# Single substitutions in a minibinder against a Limnohabitans Hsp90 activator homologue

The target was an Activator of Hsp90 ATPase homologue 1/2-like C-terminal domain-containing protein from unclassified Limnohabitans, possibly a single domain of it.

Target sequence: MATHPKSNVIAINRIYDAPLQAVWEAWATPEQISQWWGPRGFTLTVHDRDLRSGGHWHYTMHGPDGTDYENTTQYLDVVPMERLVYDHGGHKDRPPLFRVTVQFNELQGLTEMTMEMAFASAEIAHEMKGHIRQAGGETTWDRLGEFLVKKTTGQDIF

Starting binder (84 residues): QEEEDFFENYSPREIRYIRQVLRQMRANLPNIDNDSEFRAAFADVLADVMEDVAKEDPEIADDLYDLFRPLLIFLLFFFRRPPR

Predicted starting complex, target first:
């Protein structure tokens, strides 16, 4: 997790052992993203998805204990193989508290994925870093890595 | 412009209370592995924290309450270690 003085951005950087196109397809293809999106043990029902600038993604995550988590994502910018910008949450007359930018870069057969979460102020980002450290990690991005290994080698890791 | 409006719509007073709520939530959330129990605990702690904000400014508490519930739950969901 990168630290930026005066920055309102929390950045997460992952390097995946997969070609750029494979990583993009894992995000962009409904049958693929549903295999890794969310913490371990969660499943996904997609109600509607329009992956383009100005589009949206409406889905329900089903937790392993039967709890449902409904969410809508607003896509602001979708540039294939390069970038996704989206908002999560928000209230009717208020913008969401944060916005996410995901960028994809090729590194000699590997893919660097940078995720930047922009908050309303640097002070808010600082407090959110505390929550992330206290949470102890995030399995969603680990699940992406495991999915990509399976996809590119044909090997089940179970 | 939409991006600028997103970041510029919060006043310094709102930002102070947002920061206060986030700090108090982090200090008071229990470490619970079960997802439905965690969601219930999150809601209870958030209500308690927002009651303290409301003692100082009931209008800002009402304005901000619905902002935190979906955002904090979503962020914790994204970054929380999964239950076993």
């Amino acid at each position: 997790m990168a630290t930026h003085p005066k920055s309102n951005v929390i950045a997460i950087n992952r390097i995946y052992d997969a070609p750029l196109q494979a990583v993009w397809e894992a995000w962009a293809t409904p049958e693929q993203i549903s295999q890794w999106w969310g913490p371990r043990g969660f499943t996904l029902t997609v109600h509607d998805r329009d992956l383009r600038s100005g589009g949206h993604w409406h889905y329900t995550m089903h937790g392993p204990d039967g709890t449902d988590y409904e969410n809508t994502t607003q896509y602001l910018d979708v540039v294939p193989m390069e970038r996704l910008v989206y908002d999560h949450g928000g209230h009717k007359d208020r913008p969401p508290l944060f916005r996410v930018t995901v960028q994809f870069n090729e590194l000699q057969g590997l893919t660097e994925m940078t995720m930047e979460m922009a908050f309303a102020s640097a002070e808010i980002a600082h407090e959110m870093k505390g929550h992330i450290r206290q949470a102890g990690g995030e399995t969603t991005w680990d699940r992406l890595g495991e999915f990509l290994v399976k996809k590119t080698t044909g090997q089940d890791i179970f | 412009q939409e991006e600028e409006d997103f970041f510029e719509n919060y006043s310094p007073r709102e930002i102070r209370y947002i920061r206060q709520v986030l700090r108090q939530m982090r200090a008071n959330l229990p470490n619970i592995d079960n997802d439905s129990e965690f969601r219930a605990a999150f809601a209870d702690v958030l209500a308690d924290v927002m009651e303290d904000v409301a003692k100082e400014d009931p209008e800002i508490a009402d304005d901000l309450y619905d902002l935190f519930r979906p955002l904090l739950i979503f962020l914790l969901f994204f970054f929380r270690r999964p239950p076993r």

The target's site combined a hydrophobic surface (L97, F98, M117, F119, I124, M128 and I132) with polar helical residues (E127, H131 and Q134) and loops carrying P39, F42, D65 and R94.

All structures and binding effects were computed, and none was measured. Each mutant carried one substitution in the binder and was compared with the template, the best design up to that point.

## 1. E14N

The E14N mutant was predicted to bind the target less tightly than the template. In the binder's first helix, E14 had formed a salt bridge with target R94, which neutral asparagine could not reproduce. The mutant could not be placed on the target reliably, so this explanation remained tentative. E14 was retained.

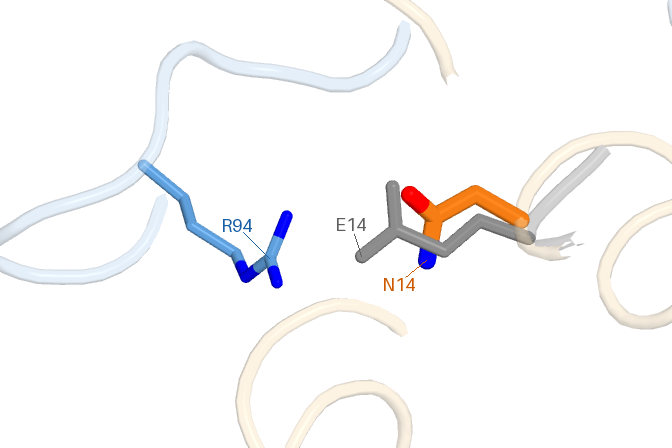
E14N near target R94, with the mutant laid onto the template's pose (old side chain gray, new side chain orange, target residues blue). In every panel, a dashed line is a polar contact in that particular model; the description keeps to bonds found in a majority of the models.

## 2. P70E

P70E made the binder adhere more tightly in the model. P70, in the third helix, had lacked any stable target contact. Glutamate formed a backbone hydrogen bond to target H88, lay against G89, hydrogen-bonded to the G90 backbone and replaced binder E14 as the salt-bridge partner of R94. Removing proline, which has no amide hydrogen and strains helices, may have mattered more than adding charge. This mutant became the template.

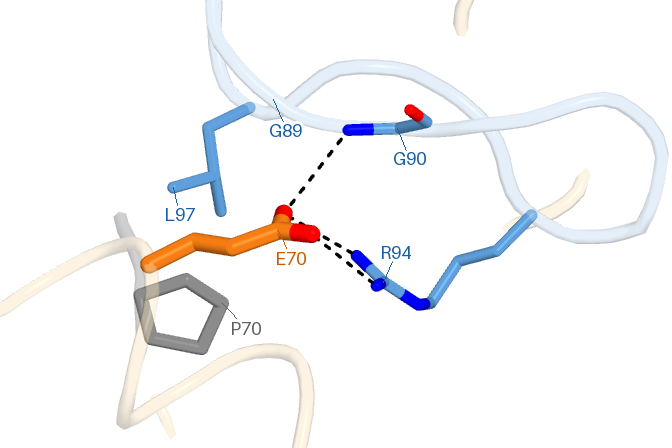
P70E with target G89, G90, R94 and L97.

## 3. F7Y

F7Y was predicted to be indistinguishable from the template. In the binder's N-terminal loop, phenylalanine had rested on target F119 and A120, whereas tyrosine rested on A118 and F119. The added hydroxyl found no hydrogen-bonding partner on the target, and F7 was kept.

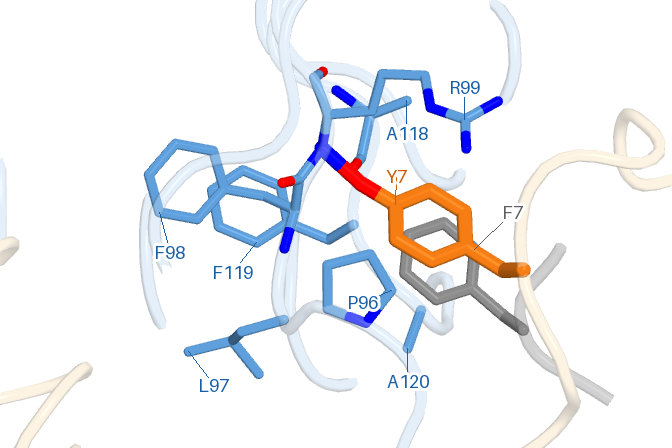
F7Y with target P96, L97, F98, R99, A118, F119 and A120.

## 4. F38D

Introduced into the template, F38D produced a large loss in predicted binding. F38, in the second helix, had touched target H131. Aspartate made no lasting contact, and binder L29 also came away from target H131 and A135. These changes seemed small for such a loss, so the charge may also have disrupted hydrophobic packing within the binder. The substitution was discarded.

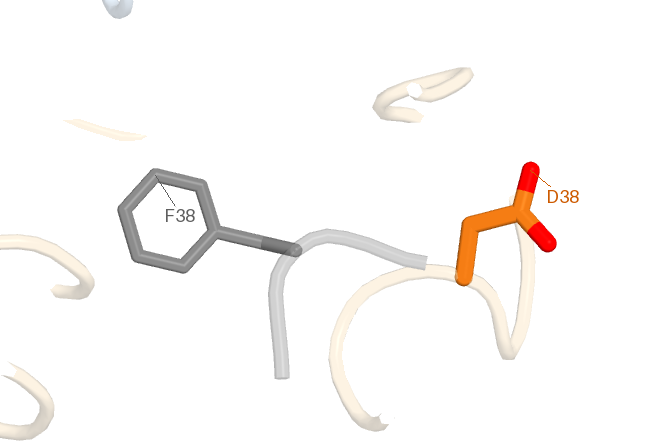
F38D, with the old binder laid onto the new pose and no target residue near enough to draw.

## 5. L67K

L67K had no net effect on computed binding. Lysine preserved this third-helix position's contact with target L97, presumably through its aliphatic stem. Its charge lay close to target R94, a repulsion perhaps offset by a new salt bridge between R94 and binder D63. The template kept L67.

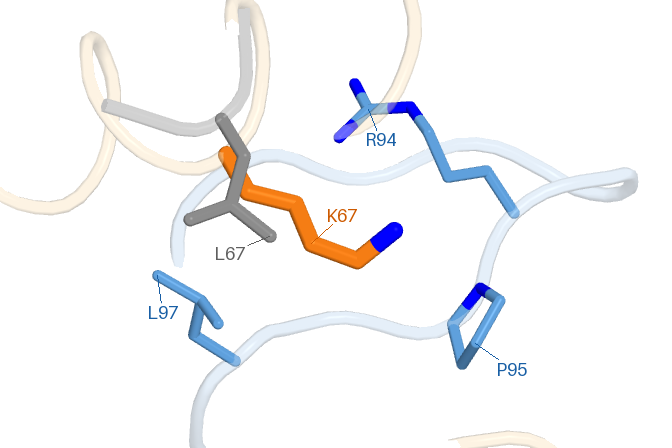
L67K with target R94, P95 and L97.

## 6. F7E

The F7E mutant was predicted to bind about as tightly as the template. Glutamate gave up the ring's contacts with target F119 and A120 and approached the like-charged E123. Together with F7Y, this suggested that binder position 7 contributed little. It was left unchanged.

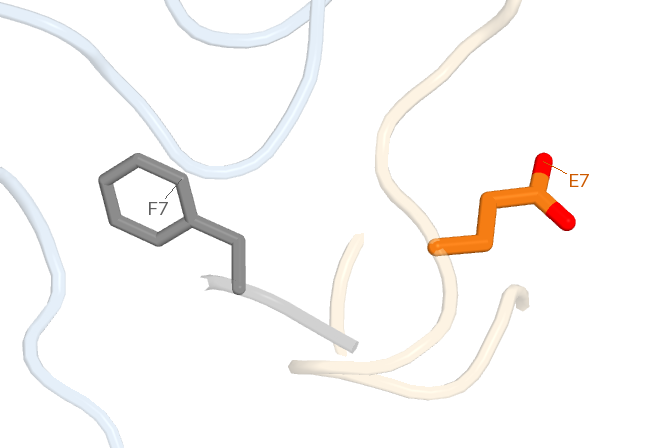
F7E, with the old binder laid onto the new pose and no target residue within drawing range.

## 7. E70H

E70H left the binder's modelled affinity much as before. Histidine kept the backbone hydrogen bond to target H88 and the contact with G89, and hydrogen-bonded to N71. It lost the links to target G90 and R94, although binder D66 now paired with R94. An acid therefore appeared unnecessary at position 70, but E70 stayed in the template.

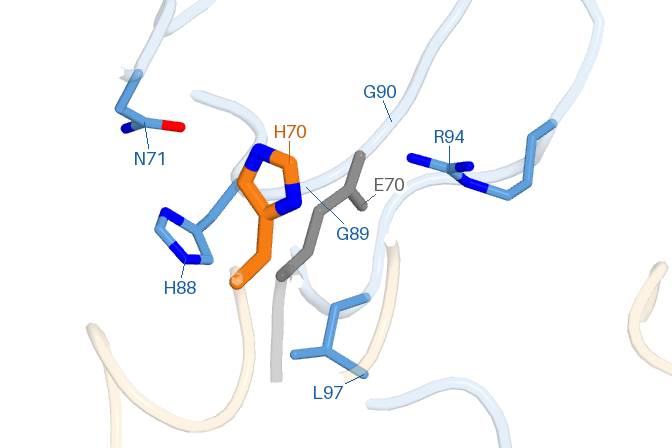
E70H with target N71, H88, G89, G90, R94 and L97.

## 8. F74L

F74L was predicted to bind more tightly than the template. From the third helix, phenylalanine had contacted target H88, F98, M117, F119 and M128, while leucine retained only F98, F119 and M128. Elsewhere, binder F77 regained contact with target P39, and binder F38 left target H131. The smaller, more flexible side chain may have fitted this hydrophobic surface with less crowding. L74 was carried forward.

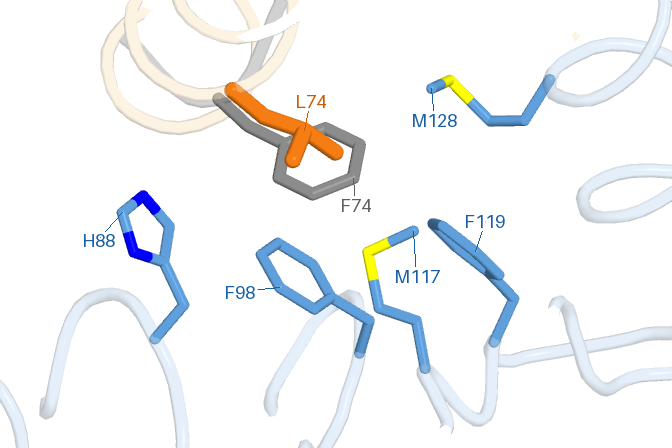
F74L with target H88, F98, M117, F119 and M128.

## 9. L29I

In the template, L29I produced no net change in predicted binding. Leucine, in the first helix, had packed against target H131, Q134 and A135, whereas the β-branched isoleucine only grazed H131 and Q134. Close packing here thus seemed dispensable, at least with a hydrophobic replacement. L29 was retained.

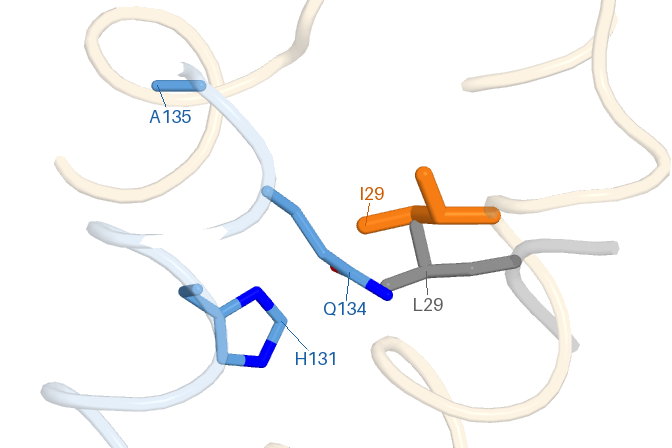
L29I with target H131, Q134 and A135.

## 10. D35Y

The computed effect of D35Y on binding was favorable. Aspartate, in the second helix, had contacted only target P64. Tyrosine lay against P39, F42 and P64 and hydrogen-bonded to the R40 backbone. A ring with a polar tip probably suited these loops, which offered proline and aromatic surfaces beside an accessible backbone. Binder F6 also gained contacts with target A118, F119 and A120. This mutant became the template.

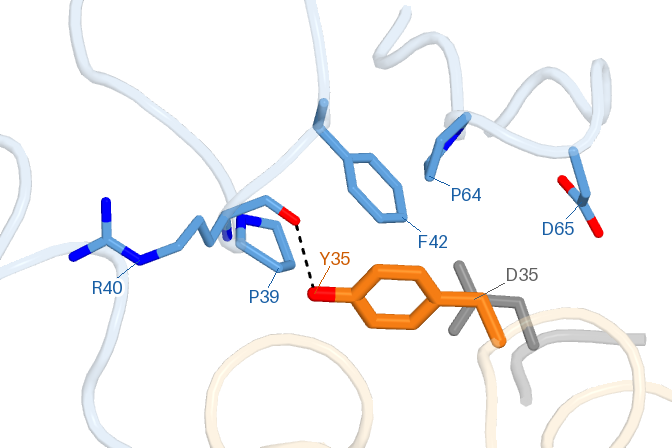
D35Y with target P39, R40, F42, P64 and D65.

## 11. D66S

The D66S mutant matched the template in predicted binding. Aspartate, in the third helix, had only brushed target R94, and serine hydrogen-bonded to it. Any benefit may have been cancelled by contacts lost elsewhere, including that of binder I18 with target L97. D66 was kept.

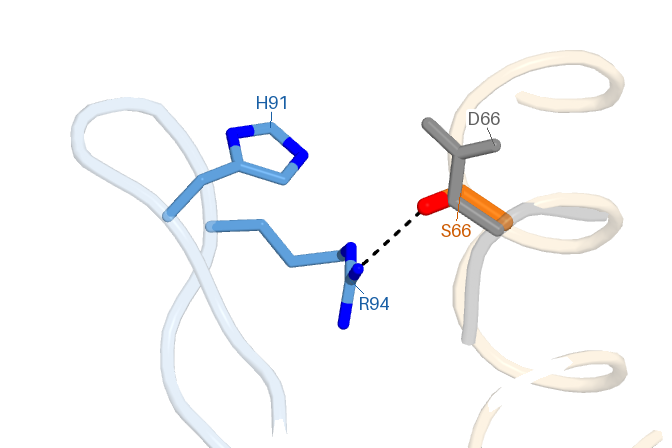
D66S with target H91 and R94.

## 12. R19L

With R19L, the binder was expected to hold the target about as firmly as before. Arginine, in the first helix, had touched target E123 and formed a salt bridge with E127. Leucine lay against E123 and I124, while binder R26 took up a salt bridge with E127, which may have compensated. The substitution was not adopted.

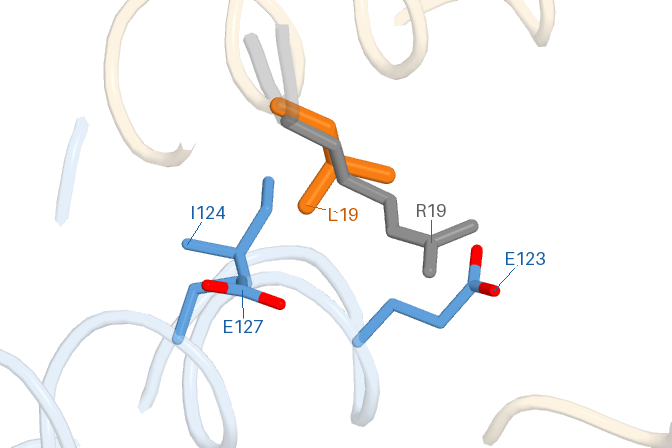
R19L with target E123, I124 and E127.

## 13. F78M

F78M could not be distinguished from the template in computed binding. Phenylalanine, late in the third helix, had contacted target I12, M117, M128, I132 and E138. Methionine lost I12 and M128 but kept the others, along with a backbone hydrogen bond to G137. A flexible hydrophobic chain apparently sufficed in this pocket. F78 remained.

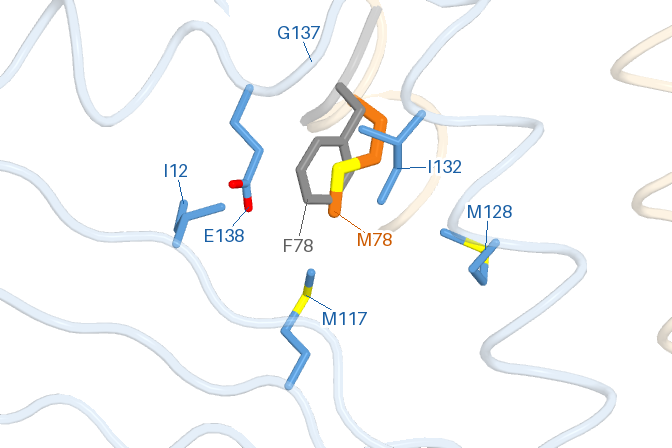
F78M with target I12, M117, M128, I132, G137 and E138.

## 14. E4S

Introducing E4S brought no net change in modelled binding. Glutamate, in the N-terminal loop, had made only marginal contact with target R99, and serine made none that persisted. The position appeared peripheral, and E4 was kept.

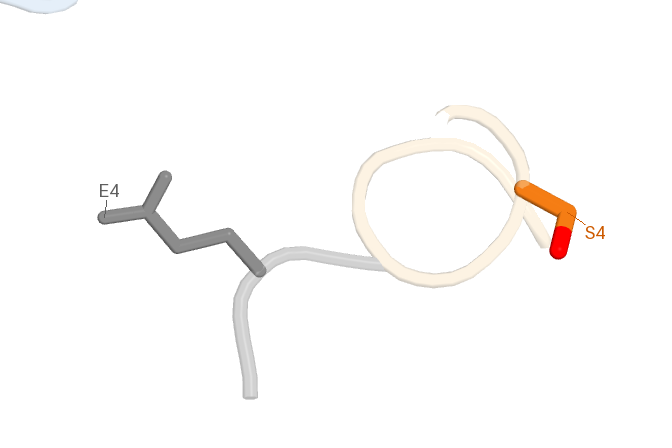
E4S, with the old binder laid onto the new pose and no target residue close enough to show.

## 15. E70D

The predicted effect of E70D was neutral. The shorter aspartate preserved the interactions with target H88, G89 and G90 but lost the salt bridge to R94. With glutamate, histidine and aspartate performing alike, the earlier gain probably came from replacing proline with a residue able to engage the target around H88 and G89. E70 was retained.

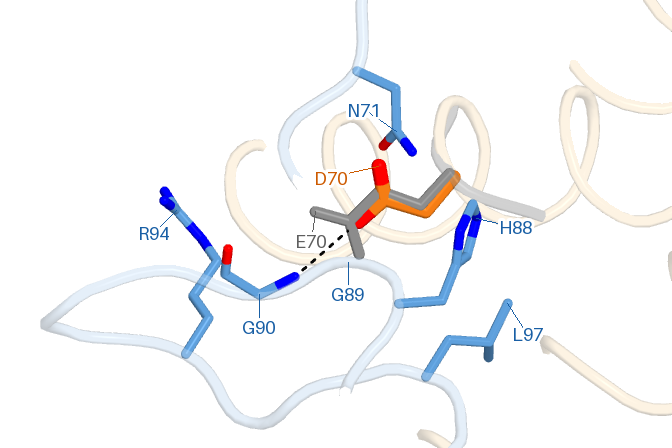
E70D with target N71, H88, G89, G90, R94 and L97.

## 16. P30H

The P30H mutant was predicted to bind as tightly as the template. In the loop after the first helix, proline and histidine each only skimmed target Q134. Unlike P70, this proline lay outside a helix, which may explain why replacing it achieved little. P30 was kept.

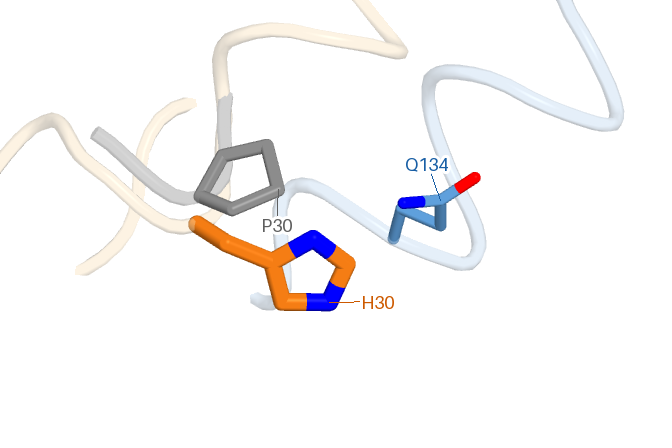
P30H with target Q134.

## 17. L29D

L29D loosened the binder's predicted hold on the target. Aspartate touched only target Q134, giving up leucine's contacts with H131 and A135. Because isoleucine had been tolerated despite poor packing, the loss more likely reflected the cost of placing a charge in a partly sheltered position. L29 was retained.

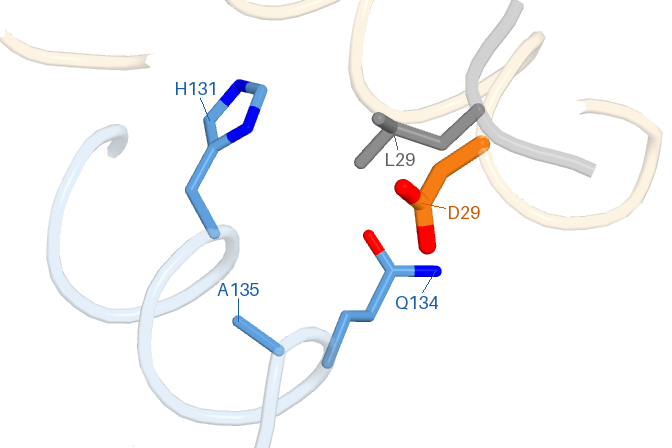
L29D with target H131, Q134 and A135.

## The final design and the target's preferences

The best design carried D35Y, P70E and F74L. It was predicted to bind far better than the starting binder, with a confidently modelled interface.

Final sequence: QEEEDFFENYSPREIRYIRQVLRQMRANLPNIDNYSEFRAAFADVLADVMEDVAKEDPEIADDLYDLFRELLILLLFFFRRPPR

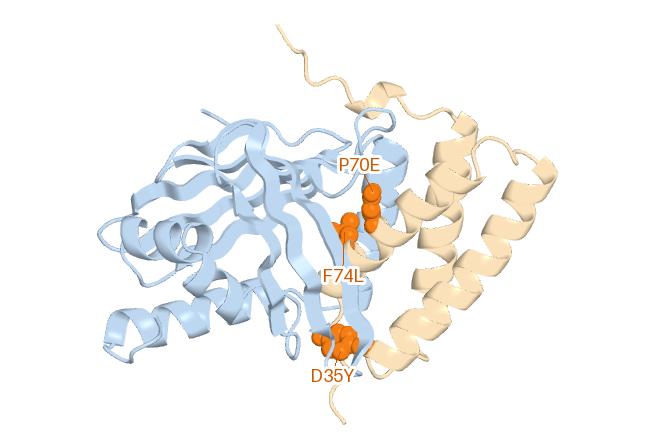
The final complex, with the target in pale blue, the binder in pale orange and side chains differing from the start as orange spheres.

The predictions favored a hydrophobic third helix at the center of the interface. Against target F98, F119 and M128, they preferred leucine to phenylalanine at binder position 74, while position 78 accepted phenylalanine or methionine against target M117 and I132. Binder L71, L75 and F77 extended this surface, although they were not varied. Position 70, beside target H88 and G89, was better served by glutamate, aspartate or histidine than by proline. At position 35, tyrosine was favored, offering a ring to target P39, F42 and P64 and a hydrogen bond to the R40 backbone.

Near target H131, the predictions favored hydrophobic residues at binder positions 29 and, especially, 38, and argued against aspartate at either. Asparagine at position 14 was also disfavored, though only in the starting binder and with an uncertain pose. The substitutions tried at positions 4, 7, 19, 30, 66 and 67 made little difference. Overall, the predictions favored well-fitted hydrophobic packing and hydrogen bonds to the target's backbone over any particular salt bridge.